# An antibody Fv against a bacterial DUF427 protein

The site on this bacterial DUF427 domain-containing protein poses a problem of mixed chemistry: its loops offer both acidic and basic side chains, while its strands offer small nonpolar ones. A binder must fit that surface and compensate for the water it strips from polar groups. All structures and binding outcomes here are computed rather than measured.

Target sequence: MSKSPGHQKWPDHQVREEPLRQPMEVEVEGMVVASSADVIKVVEDKSPVRYYFPRTDVRTDKLKRSQTTTECPFKGTASYYSLNVGERQLDDAIWSYEDPYDEHQALKGRMAFYDEKFPEIHVRPKS

Starting Fv: VH: QITLKESGPTLVKPTQTLTLTCTFSGFLLSESDVNTSWIRQPPGKALEWLALIFWDDLTANNPSLKSRLTVTKDTSKNQVVLTMTNMDPVDTATYYCARINDNSRFDYWGQGTLVTVSS VL: DIQMTQSPSSLSTSVGDRVTITCRASQGIYYGLAWYQQKPGKAPKLLIYEASTLQSGVASRFSGSGSGTDFTFTISSLQPEDVATYFCQQAFPAPFTFGQGTKLEIK

A model of the two together, with the target as the first chain:
Amino acid sequence: MSKSPGHQKWPDHQVREEPLRQPMEVEVEGMVVASSADVIKVVEDKSPVRYYFPRTDVRTDKLKRSQTTTECPFKGTASYYSLNVGERQLDDAIWSYEDPYDEHQALKGRMAFYDEKFPEIHVRPKS
Amino acid sequence: QITLKESGPTLVKPTQTLTLTCTFSGFLLSESDVNTSWIRQPPGKALEWLALIFWDDLTANNPSLKSRLTVTKDTSKNQVVLTMTNMDPVDTATYYCARINDNSRFDYWGQGTLVTVSS
Amino acid sequence: DIQMTQSPSSLSTSVGDRVTITCRASQGIYYGLAWYQQKPGKAPKLLIYEASTLQSGVASRFSGSGSGTDFTFTISSLQPEDVATYFCQQAFPAPFTFGQGTKLEIK
């Protein structure tokens, strides 16, 4: 397993993947758009905690692929999706690492929700 | 007219590896955002979802079958291939491929192929 | 895994009768339920998805309702061609799971 470019340059930067047994859901304006007992919690230095949902556990009928990408030196290129719920479109509200670096292959194709940017998005434990 | 057709052996011995092919007609896998699933039905029993391959080749397997399943796509042949290792008599079933739309529905199914696992 | 419990397991009724089949999920699945018809020797045919949405080309006598854990499939007036086995399917989230089926016959 090779180190990412970011870990080669900043070897003390922590990106921890924690498989989460606690069932989780994502709710947006009354609609549940993701629900899973197979979530990976990512705790990364200088970043908010992120929850990565398997693609099979997300309402992909509510997603539209975007041309937006960003680069993470530790995880790779993030692809973005806009979320359509009711009459709302939340642009670039979801990202996914479709081809992550070797160190983070467990995140491949999983989806994370941009709840700090969009207060309508609620990521929470499923009771 | 969209059709799917399963092909492969109808009889395998215990411990052998099963390979089944789903061939699409009426559209091209290379030109569409099509997700494909494998489902089986043991005689007289409920359907069991096996695996899914997305348009971008990401795969998901039923956790109960884990590492036994591999699904691949060959867009040049317009095919999706299931490989299932270490076959056992309890794996005797009719195997279907199906198109899955939006993770919510299997709207086109192949006719199915019965695979018998026996010594 | 989410278990789908379907009832009744079989049903015999007359042409023109109203048919009701129920499906219960072991945990909440919101509206993520589909209904299929399967005739002997044939692949399943999708009738209803998202609990209540009729698939294109499916006769209007078929309907579905429910949310959460309790779902109902109805044939408003049974026709001879409706003799089949009917399955519910949990479609959100994976692994996708199916009911055991209800065998429908005409007496």
């Amino acid at each position: 397993m090779s180190k990412s470019p970011g870990h080669q340059k900043w070897p003390d930067h922590q990106v921890r993947e924690e498989p989460l047994r606690q069932p989780m859901e994502v709710e947006v304006e009354g609609m549940v758009v993701a629900s899973s007992a197979d979530v990976i919690k990512v705790v990364e230095d200088k970043s908010p905690v992120r929850y990565y949902f398997p693609r099979t556990d997300v309402r992909t009928d509510k997603l539209k692929r975007s041309q937006t990408t960003t680069e993470c030196p530790f995880k790779g290129t993030a692809s973005y999706y806009s979320l359509n719920v009711g009459e709302r479109q939340l642009d670039d509200a979801i990202w996914s690492y479709e081809d992550p670096y070797d160190e983070h292959q467990a995140l491949k194709g999983r989806m994370a929700f941009y709840d700090e940017k969009f207060p309508e998005i609620h990521v929470r434990p499923k009771s | 007219q969209i059709t799917l057709k399963e092909s492969g052996p109808t009889l395998v011995k215990p411990t052998q590896t099963l390979t089944l092919t789903c061939t699409f007609s009426g559209f091209l896998l290379s030109e569409s955002d099509v997700n494909t699933s494998w489902i089986r039905q043991p005689p007289g029993k409920a359907l069991e979802w096996l695996a899914l391959i997305f348009w971008d080749d990401l795969t998901a397997n039923n956790p109960s079958l884990k590492s036994r399943l591999t699904v691949t796509k060959d867009t040049s042949k317009n095919q999706v291939v299931l490989t299932m290792t270490n076959m056992d008599p309890v794996d005797t079933a009719t195997y279907y491929c199906a198109r899955i739309n939006d993770n919510s529905r299997f709207d086109y199914w192949g006719q199915g192929t019965l695979v018998t696992v026996s010594s | 895994d989410i278990q789908m419990t379907q009832s009744p397991s079989s049903l015999s009724t007359s042409v023109g009768d109203r048919v009701t089949i129920t499906c219960r999920a072991s945990q909440g699945i919101y509206y993520g339920l589909a209904w299929y018809q399967q005739k002997p020797g044939k692949a399943p045919k999708l009738l209803i998805y998202e609990a209540s949405t009729l698939q294109s080309g499916v006769a209007s006598r078929f309907s579905g309702s429910g949310s959460g854990t309790d779902f109902t499939f109805t044939i408003s007036s049974l026709q001879p061609e409706d003799v089949a086995t009917y399955f519910c399917q949990q479609a959100f989230p994976a692994p996708f799971t199916f009911g055991q089926g209800t065998k429908l016959e005409i007496k």

Numbering is sequential along each chain, not by an antibody scheme. The starting design is the first running best.

1. Assuming the binder acquires aspartate in place of heavy Leu58 and lysine in place of heavy Ala60, the complex is predicted to be far less stable. In CDR-H2, Leu58 rests against target Arg55 and Gly109, while Ala60 grazes target Thr56. The variant has no reliable pose. Aspartate near arginine looks attractive, but lost nonpolar packing or the added lysine may outweigh that attraction.

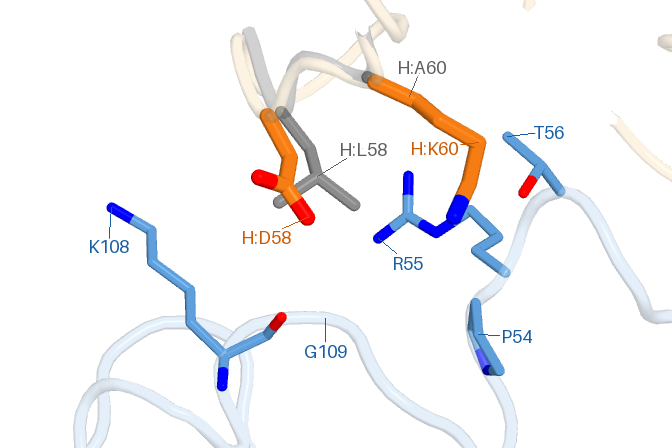
Heavy Leu58 to aspartate and Ala60 to lysine are overlaid on the earlier pose near target Arg55, Thr56 and Gly109, with old side chains gray, new ones orange and target residues blue. In every panel, a dashed line is a polar contact in that particular model; the text goes by what most predictions agree on, which may be fewer bonds.

2. With methionine in place of heavy Trp55 and glycine in place of heavy Leu58, predicted binding would be severely compromised. Trp55 lies against target Arg55 and Arg65, and the variant cannot be placed with confidence. Both swaps shrink side chains that cover target Arg55, and glycine may also loosen the loop.

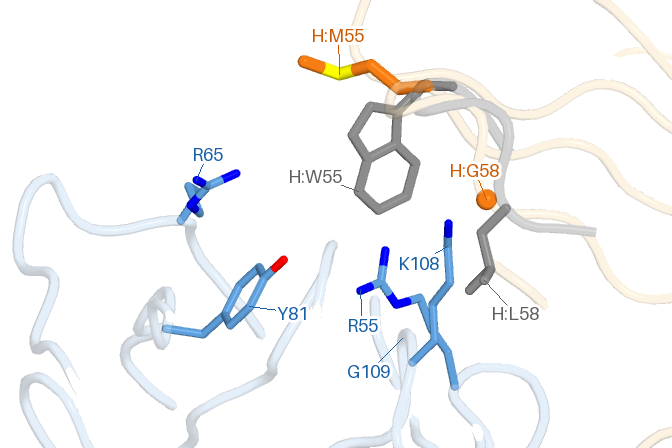
Heavy Trp55 to methionine and Leu58 to glycine are shown with target Arg55, Arg65 and Gly109.

3. If phenylalanine is tested in place of both heavy Asn35 and heavy Trp55, it is expected to come out far behind the running best. Asn35, in CDR-H1, has no lasting target contact, and no dependable pose emerges. A bulky ring there might disturb the antibody's own packing, though this variant cannot separate that from the loss of tryptophan.

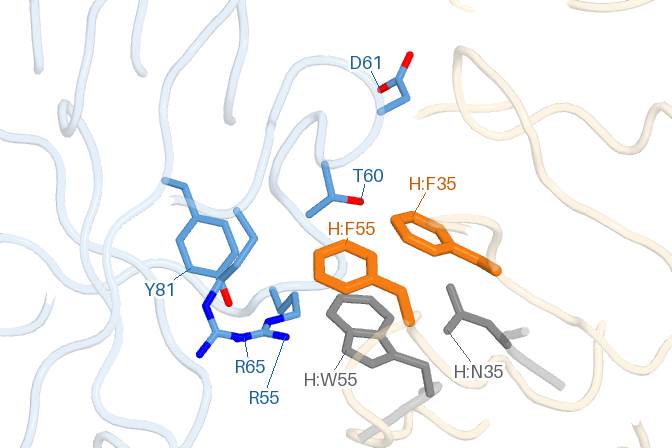
Phenylalanines replacing heavy Asn35 and Trp55 appear with target Arg55, Asp61 and Arg65.

4. With asparagine in place of heavy Asp33 and threonine in place of heavy Leu58, computed affinity declines sharply. Asp33 forms a salt bridge with target Arg65, which a neutral amide cannot preserve. Threonine is shorter and more polar than leucine, so it may cover target Arg55 poorly. The new contacts are too uncertain to check either idea.

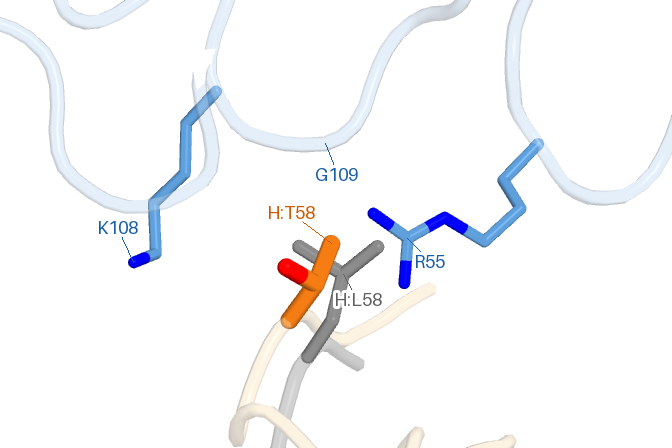
Heavy Leu58 to threonine is shown with target Arg55, Lys108 and Gly109.

5. Assuming the binder takes threonine in place of heavy Asp102 and arginine in place of both light Tyr30 and light Phe96, the modelled complex is less stable. Light Arg30 turns a hydrogen bond with target Glu25 into a salt bridge and still meets target Val32. Light Arg96 hydrogen-bonds to target Thr56, which phenylalanine only brushed, and heavy Thr102 stays against target Asp61. Heavy Ala60 gains packing with target Thr56, but light Pro93 loses target Asp57. That loss, or the cost of partly burying arginines, may outweigh the new bonds.

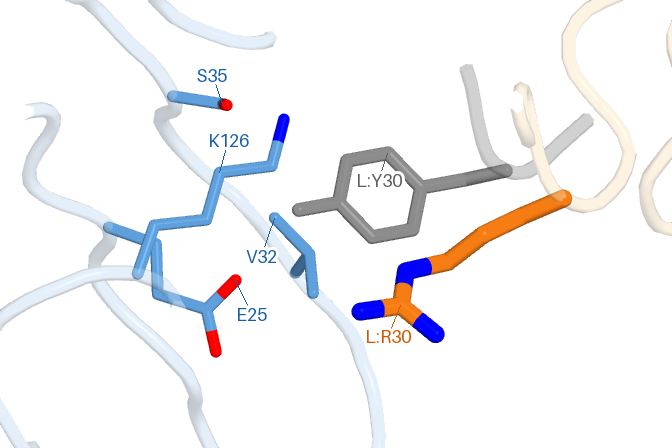
Light Tyr30 to arginine is shown with target Glu25, Val32 and Lys126.

6. With asparagine in place of heavy Ser32, tyrosine in place of heavy Phe54 and phenylalanine in place of heavy Trp55, predicted binding would improve. Tyr54 keeps the ring's packing against target Arg55 and Thr56 and adds a hydrogen bond to the latter's backbone, a plausible source of the gain. Heavy position 32 makes no steady contact either way. Heavy Phe55 loses target Arg65 and only skims Arg55, so the tryptophan appears dispensable here. All three swaps carry forward.

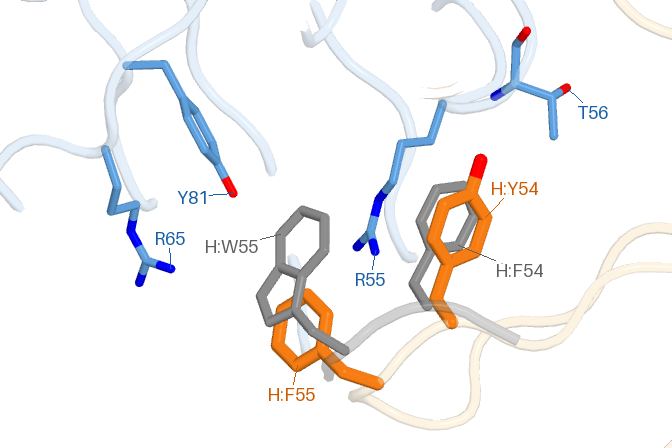
Heavy Phe54 to tyrosine and Trp55 to phenylalanine appear with target Arg55, Thr56 and Arg65.

7. If asparagine in place of heavy Asp56 and isoleucine in place of light Pro93 are tested, the variant is expected to trail the running best badly. Asp56 forms a salt bridge with target Arg55, despite lying near acidic target Glu98. Pro93, in CDR-L3, fits against target Ser35 and Asp57. No trustworthy pose results, perhaps because easing the repulsion cannot repay losing the salt bridge and proline's rigidity.

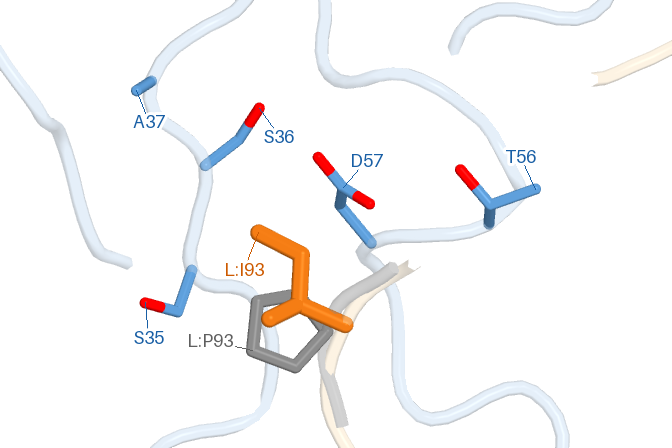
Light Pro93 to isoleucine is overlaid on the earlier pose near target Ser35 and Asp57.

8. With glutamine in place of heavy Leu52 and phenylalanine in place of heavy Asn103, computed affinity falls steeply. Leu52 just reaches target Thr56. In the running best, Asn103 of CDR-H3 lies against that threonine and hydrogen-bonds to the backbone of target Arg55 and Val58. A phenyl ring cannot make those bonds and may crowd the space, although the variant's placement is unresolved.

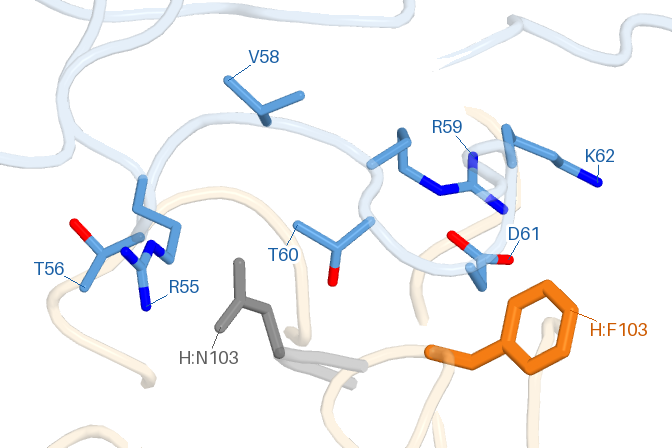
Heavy Asn103 to phenylalanine is overlaid on the earlier pose near target Arg55, Thr56 and Val58.

9. Assuming the binder acquires threonine in place of heavy Asp102 and aspartate in place of heavy Asn103, the complex is predicted to be much less stable. Thr102 still touches target Asp61 but loses a backbone hydrogen bond with target Thr60. Asp103 gives up the asparagine's contacts and sits near the like charge of target Asp61, while heavy Leu58 loses target Lys108. Lost bonds and repulsion probably act together.

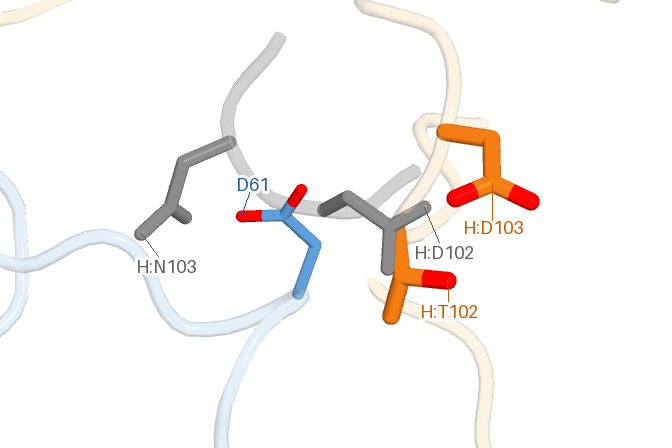
Heavy Asp102 to threonine and Asn103 to aspartate appear beside target Asp61, with the old binder laid onto the new pose.

10. With serine in place of heavy Asp102 and threonine in place of light Ala94, predicted binding would suffer greatly. Asp102 engages target Thr60 and Asp61, while Ala94 nestles against target Thr56 and makes a backbone hydrogen bond to target Asp57. The variant has no convincing pose. A branched side chain may not fit where alanine does, and serine may unsettle CDR-H3.

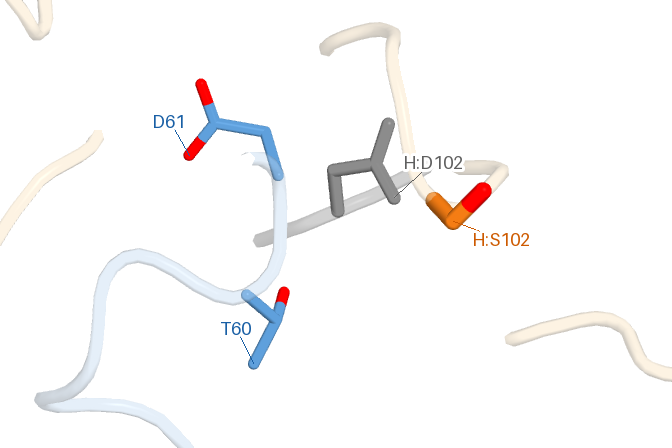
Heavy Asp102 to serine is overlaid on the earlier pose near target Thr60 and Asp61.

11. If histidine in place of light Tyr30 and phenylalanine in place of light Glu50 are tested, the variant is expected to come out ahead of the running best. His30 preserves the contact with target Val32. Glu50, in CDR-L2, pairs with target Arg59 but lies near negatively charged target Asp61, whereas Phe50 packs against that aspartate. Neutral packing may be worth more than a salt bridge burdened by repulsion. Both swaps carry forward, although heavy Asp102 loses its bond with target Thr60.

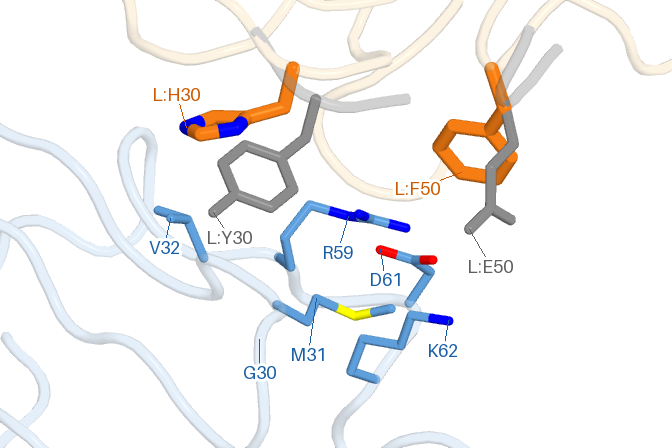
Light Tyr30 to histidine and Glu50 to phenylalanine appear with target Val32, Arg59 and Asp61.

12. With isoleucine in place of light Ala91 and valine in place of light Ala94, computed affinity drops far below that of the running best. Ala91 has no persistent target contact, but Ala94 sits directly against target Thr56. The new arrangement is uncertain. As with threonine earlier, branching at light position 94 may push CDR-L3 away, and isoleucine could add internal crowding.

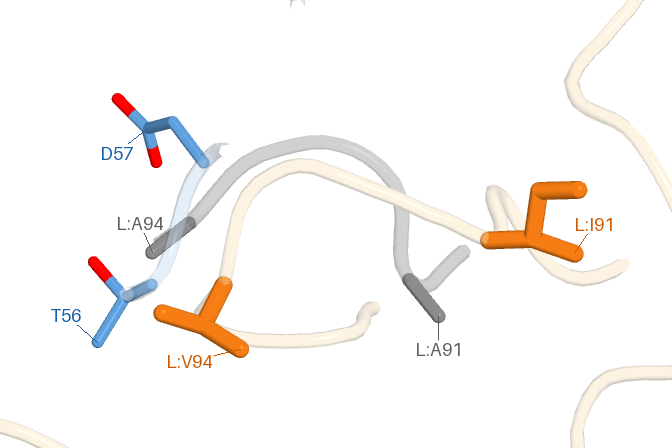
Light Ala91 to isoleucine and Ala94 to valine appear with target Thr56 and Asp57.

13. Assuming the binder takes glutamate in place of light Phe50 and lysine in place of light Pro93, the modelled complex is far less stable. The swaps remove the ring against target Asp61 and the proline against target Ser35 and Asp57, leaving no credible pose. Earlier designs hold a pose with light Glu50, so suspicion for that falls more on replacing proline.

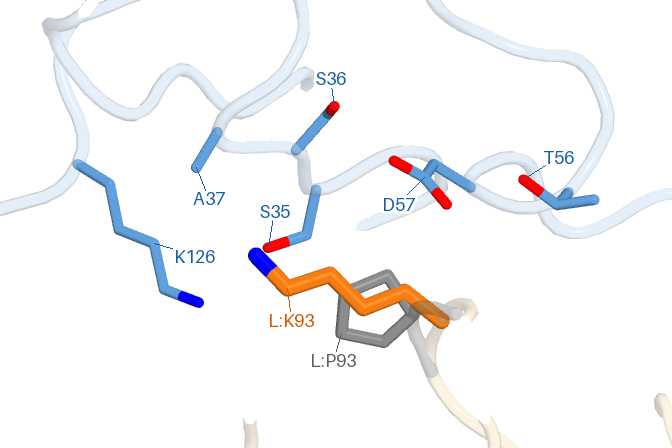
Light Pro93 to lysine is overlaid on the earlier pose near target Ser35, Asp57 and Lys126.

14. With asparagine in place of heavy Asp56 and glycine in place of heavy Asn103, predicted binding would be much weaker. The first swap removes the charge paired with target Arg55, and the second removes the amide that reaches the target backbone. Either loss could explain why the variant cannot be positioned reliably.

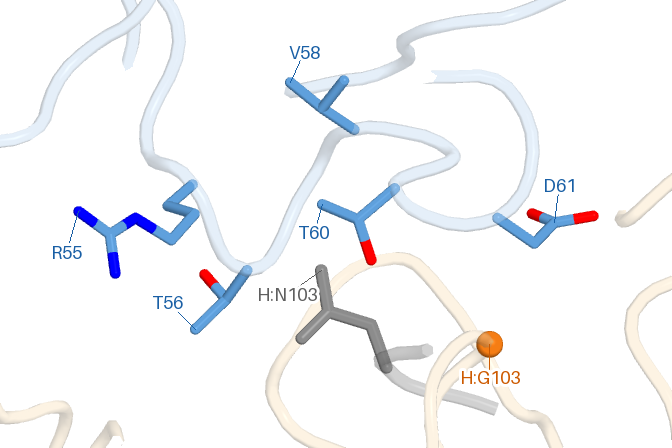
Heavy Asn103 to glycine is overlaid on the earlier pose near target Arg55, Thr56 and Val58.

15. If aspartate in place of heavy Asn103 and glycine in place of light Tyr31 are tested, the variant is expected to beat the running best. Asp103 trades the asparagine's contacts for packing against target Asp61. Tyr31 has no steady contact, and Gly31 only grazes target Arg59. Elsewhere, backbone hydrogen bonds form between heavy Asp102 and target Thr60, light His30 and target Arg59, and light Ala94 and target Thr56, while light Phe92 loses target Val32. Removing the tyrosine may let the loops settle differently. Heavy Asp103 also appears in variant 9, so its effect seems to depend on its surroundings. Both swaps carry forward.

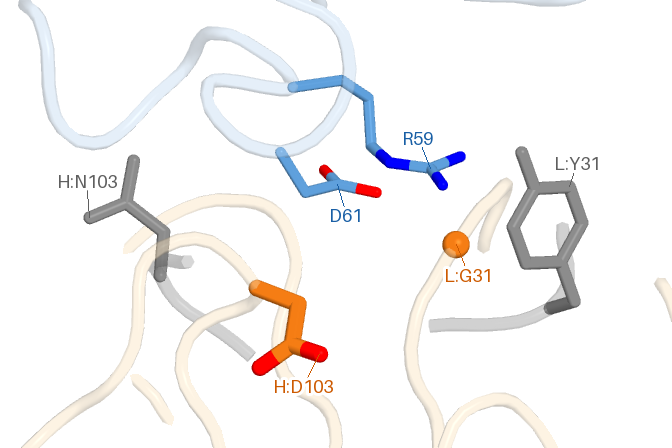
Heavy Asn103 to aspartate and light Tyr31 to glycine appear with target Arg59 and Asp61, with the old binder laid onto the new pose.

16. With methionine in place of heavy Ile100, glutamate in place of light Phe50 and lysine in place of light Pro93, computed affinity declines greatly. Ile100 has no regular target contact, Phe50 now only brushes target Arg59 and Asp61, and Pro93 still fits against target Ser35 and Asp57. The pose is again indeterminate, suggesting the same difficulty as in variant 13.

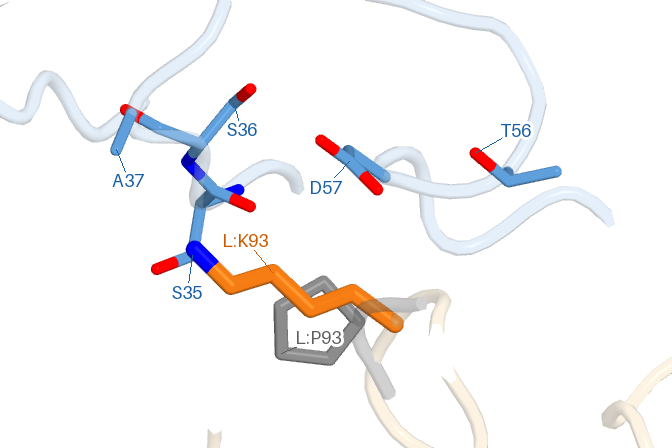
Light Pro93 to lysine is overlaid on the earlier pose near target Ser35, Thr56 and Asp57.

17. Assuming the binder acquires tryptophan in place of heavy Tyr54 and glutamate in place of light Phe50, the complex is predicted to be far less stable. Trp54 still covers target Arg55 and Thr56 but lacks tyrosine's hydrogen bond. Glu50 restores both the salt bridge with target Arg59 and the like-charge approach to Asp61. Heavy Leu58 loses target Lys108, and heavy Asp102 loses its bond with target Thr60. The regained salt bridge apparently cannot cover these costs.

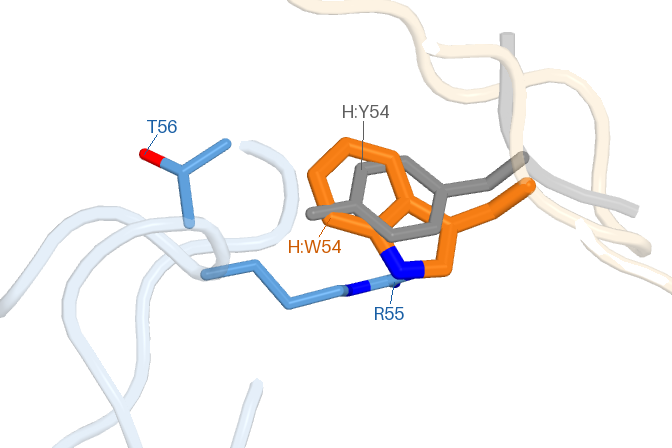
Heavy Tyr54 to tryptophan is shown with target Arg55 and Thr56.

The overall best is variant 15, which has a confidently modelled interface and is predicted to bind far better than the start. It carries heavy Asn32, Tyr54, Phe55 and Asp103, with light His30, Gly31 and Phe50.

Final Fv: VH: QITLKESGPTLVKPTQTLTLTCTFSGFLLSENDVNTSWIRQPPGKALEWLALIYFDDLTANNPSLKSRLTVTKDTSKNQVVLTMTNMDPVDTATYYCARINDDSRFDYWGQGTLVTVSS VL: DIQMTQSPSSLSTSVGDRVTITCRASQGIHGGLAWYQQKPGKAPKLLIYFASTLQSGVASRFSGSGSGTDFTFTISSLQPEDVATYFCQQAFPAPFTFGQGTKLEIK

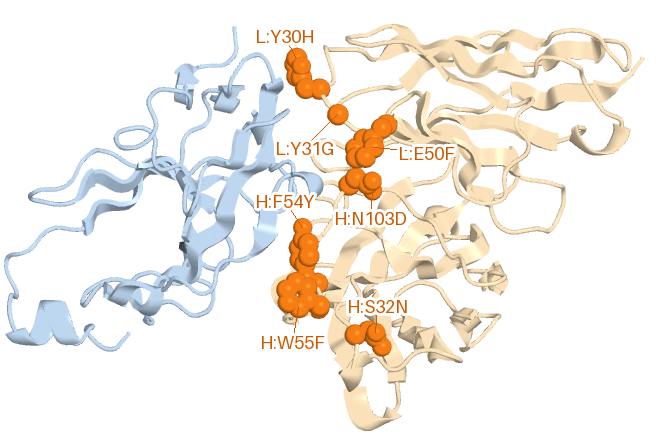
The whole final complex shows the target in pale blue, the binder in pale orange and side chains that differ from the start as orange spheres.

The predictions favor a binder that grips target Arg55 through Asp61 with close packing and backbone hydrogen bonds, though no swap is tested alone and each preference is an inference. On the heavy chain, they favor tyrosine at 54 for its ring and hydroxyl, aspartate at 56 to pair with target Arg55, and nonpolar leucine at 58. Heavy Asp102 is best kept, while heavy position 103 suits a small polar side chain, either asparagine or, in the final setting, aspartate.

On the light chain, they favor keeping aromatic Phe92, rigid Pro93 and small Ala94 around target Asp57, with histidine at 30, glycine at 31 and a neutral ring at 50. They disfavor shortening heavy Leu58, neutralizing heavy Asp56, replacing light Pro93 or enlarging light Ala94. They also argue against adding a charge just because an opposite one is near, especially where target Arg59 and Asp61 present both signs together.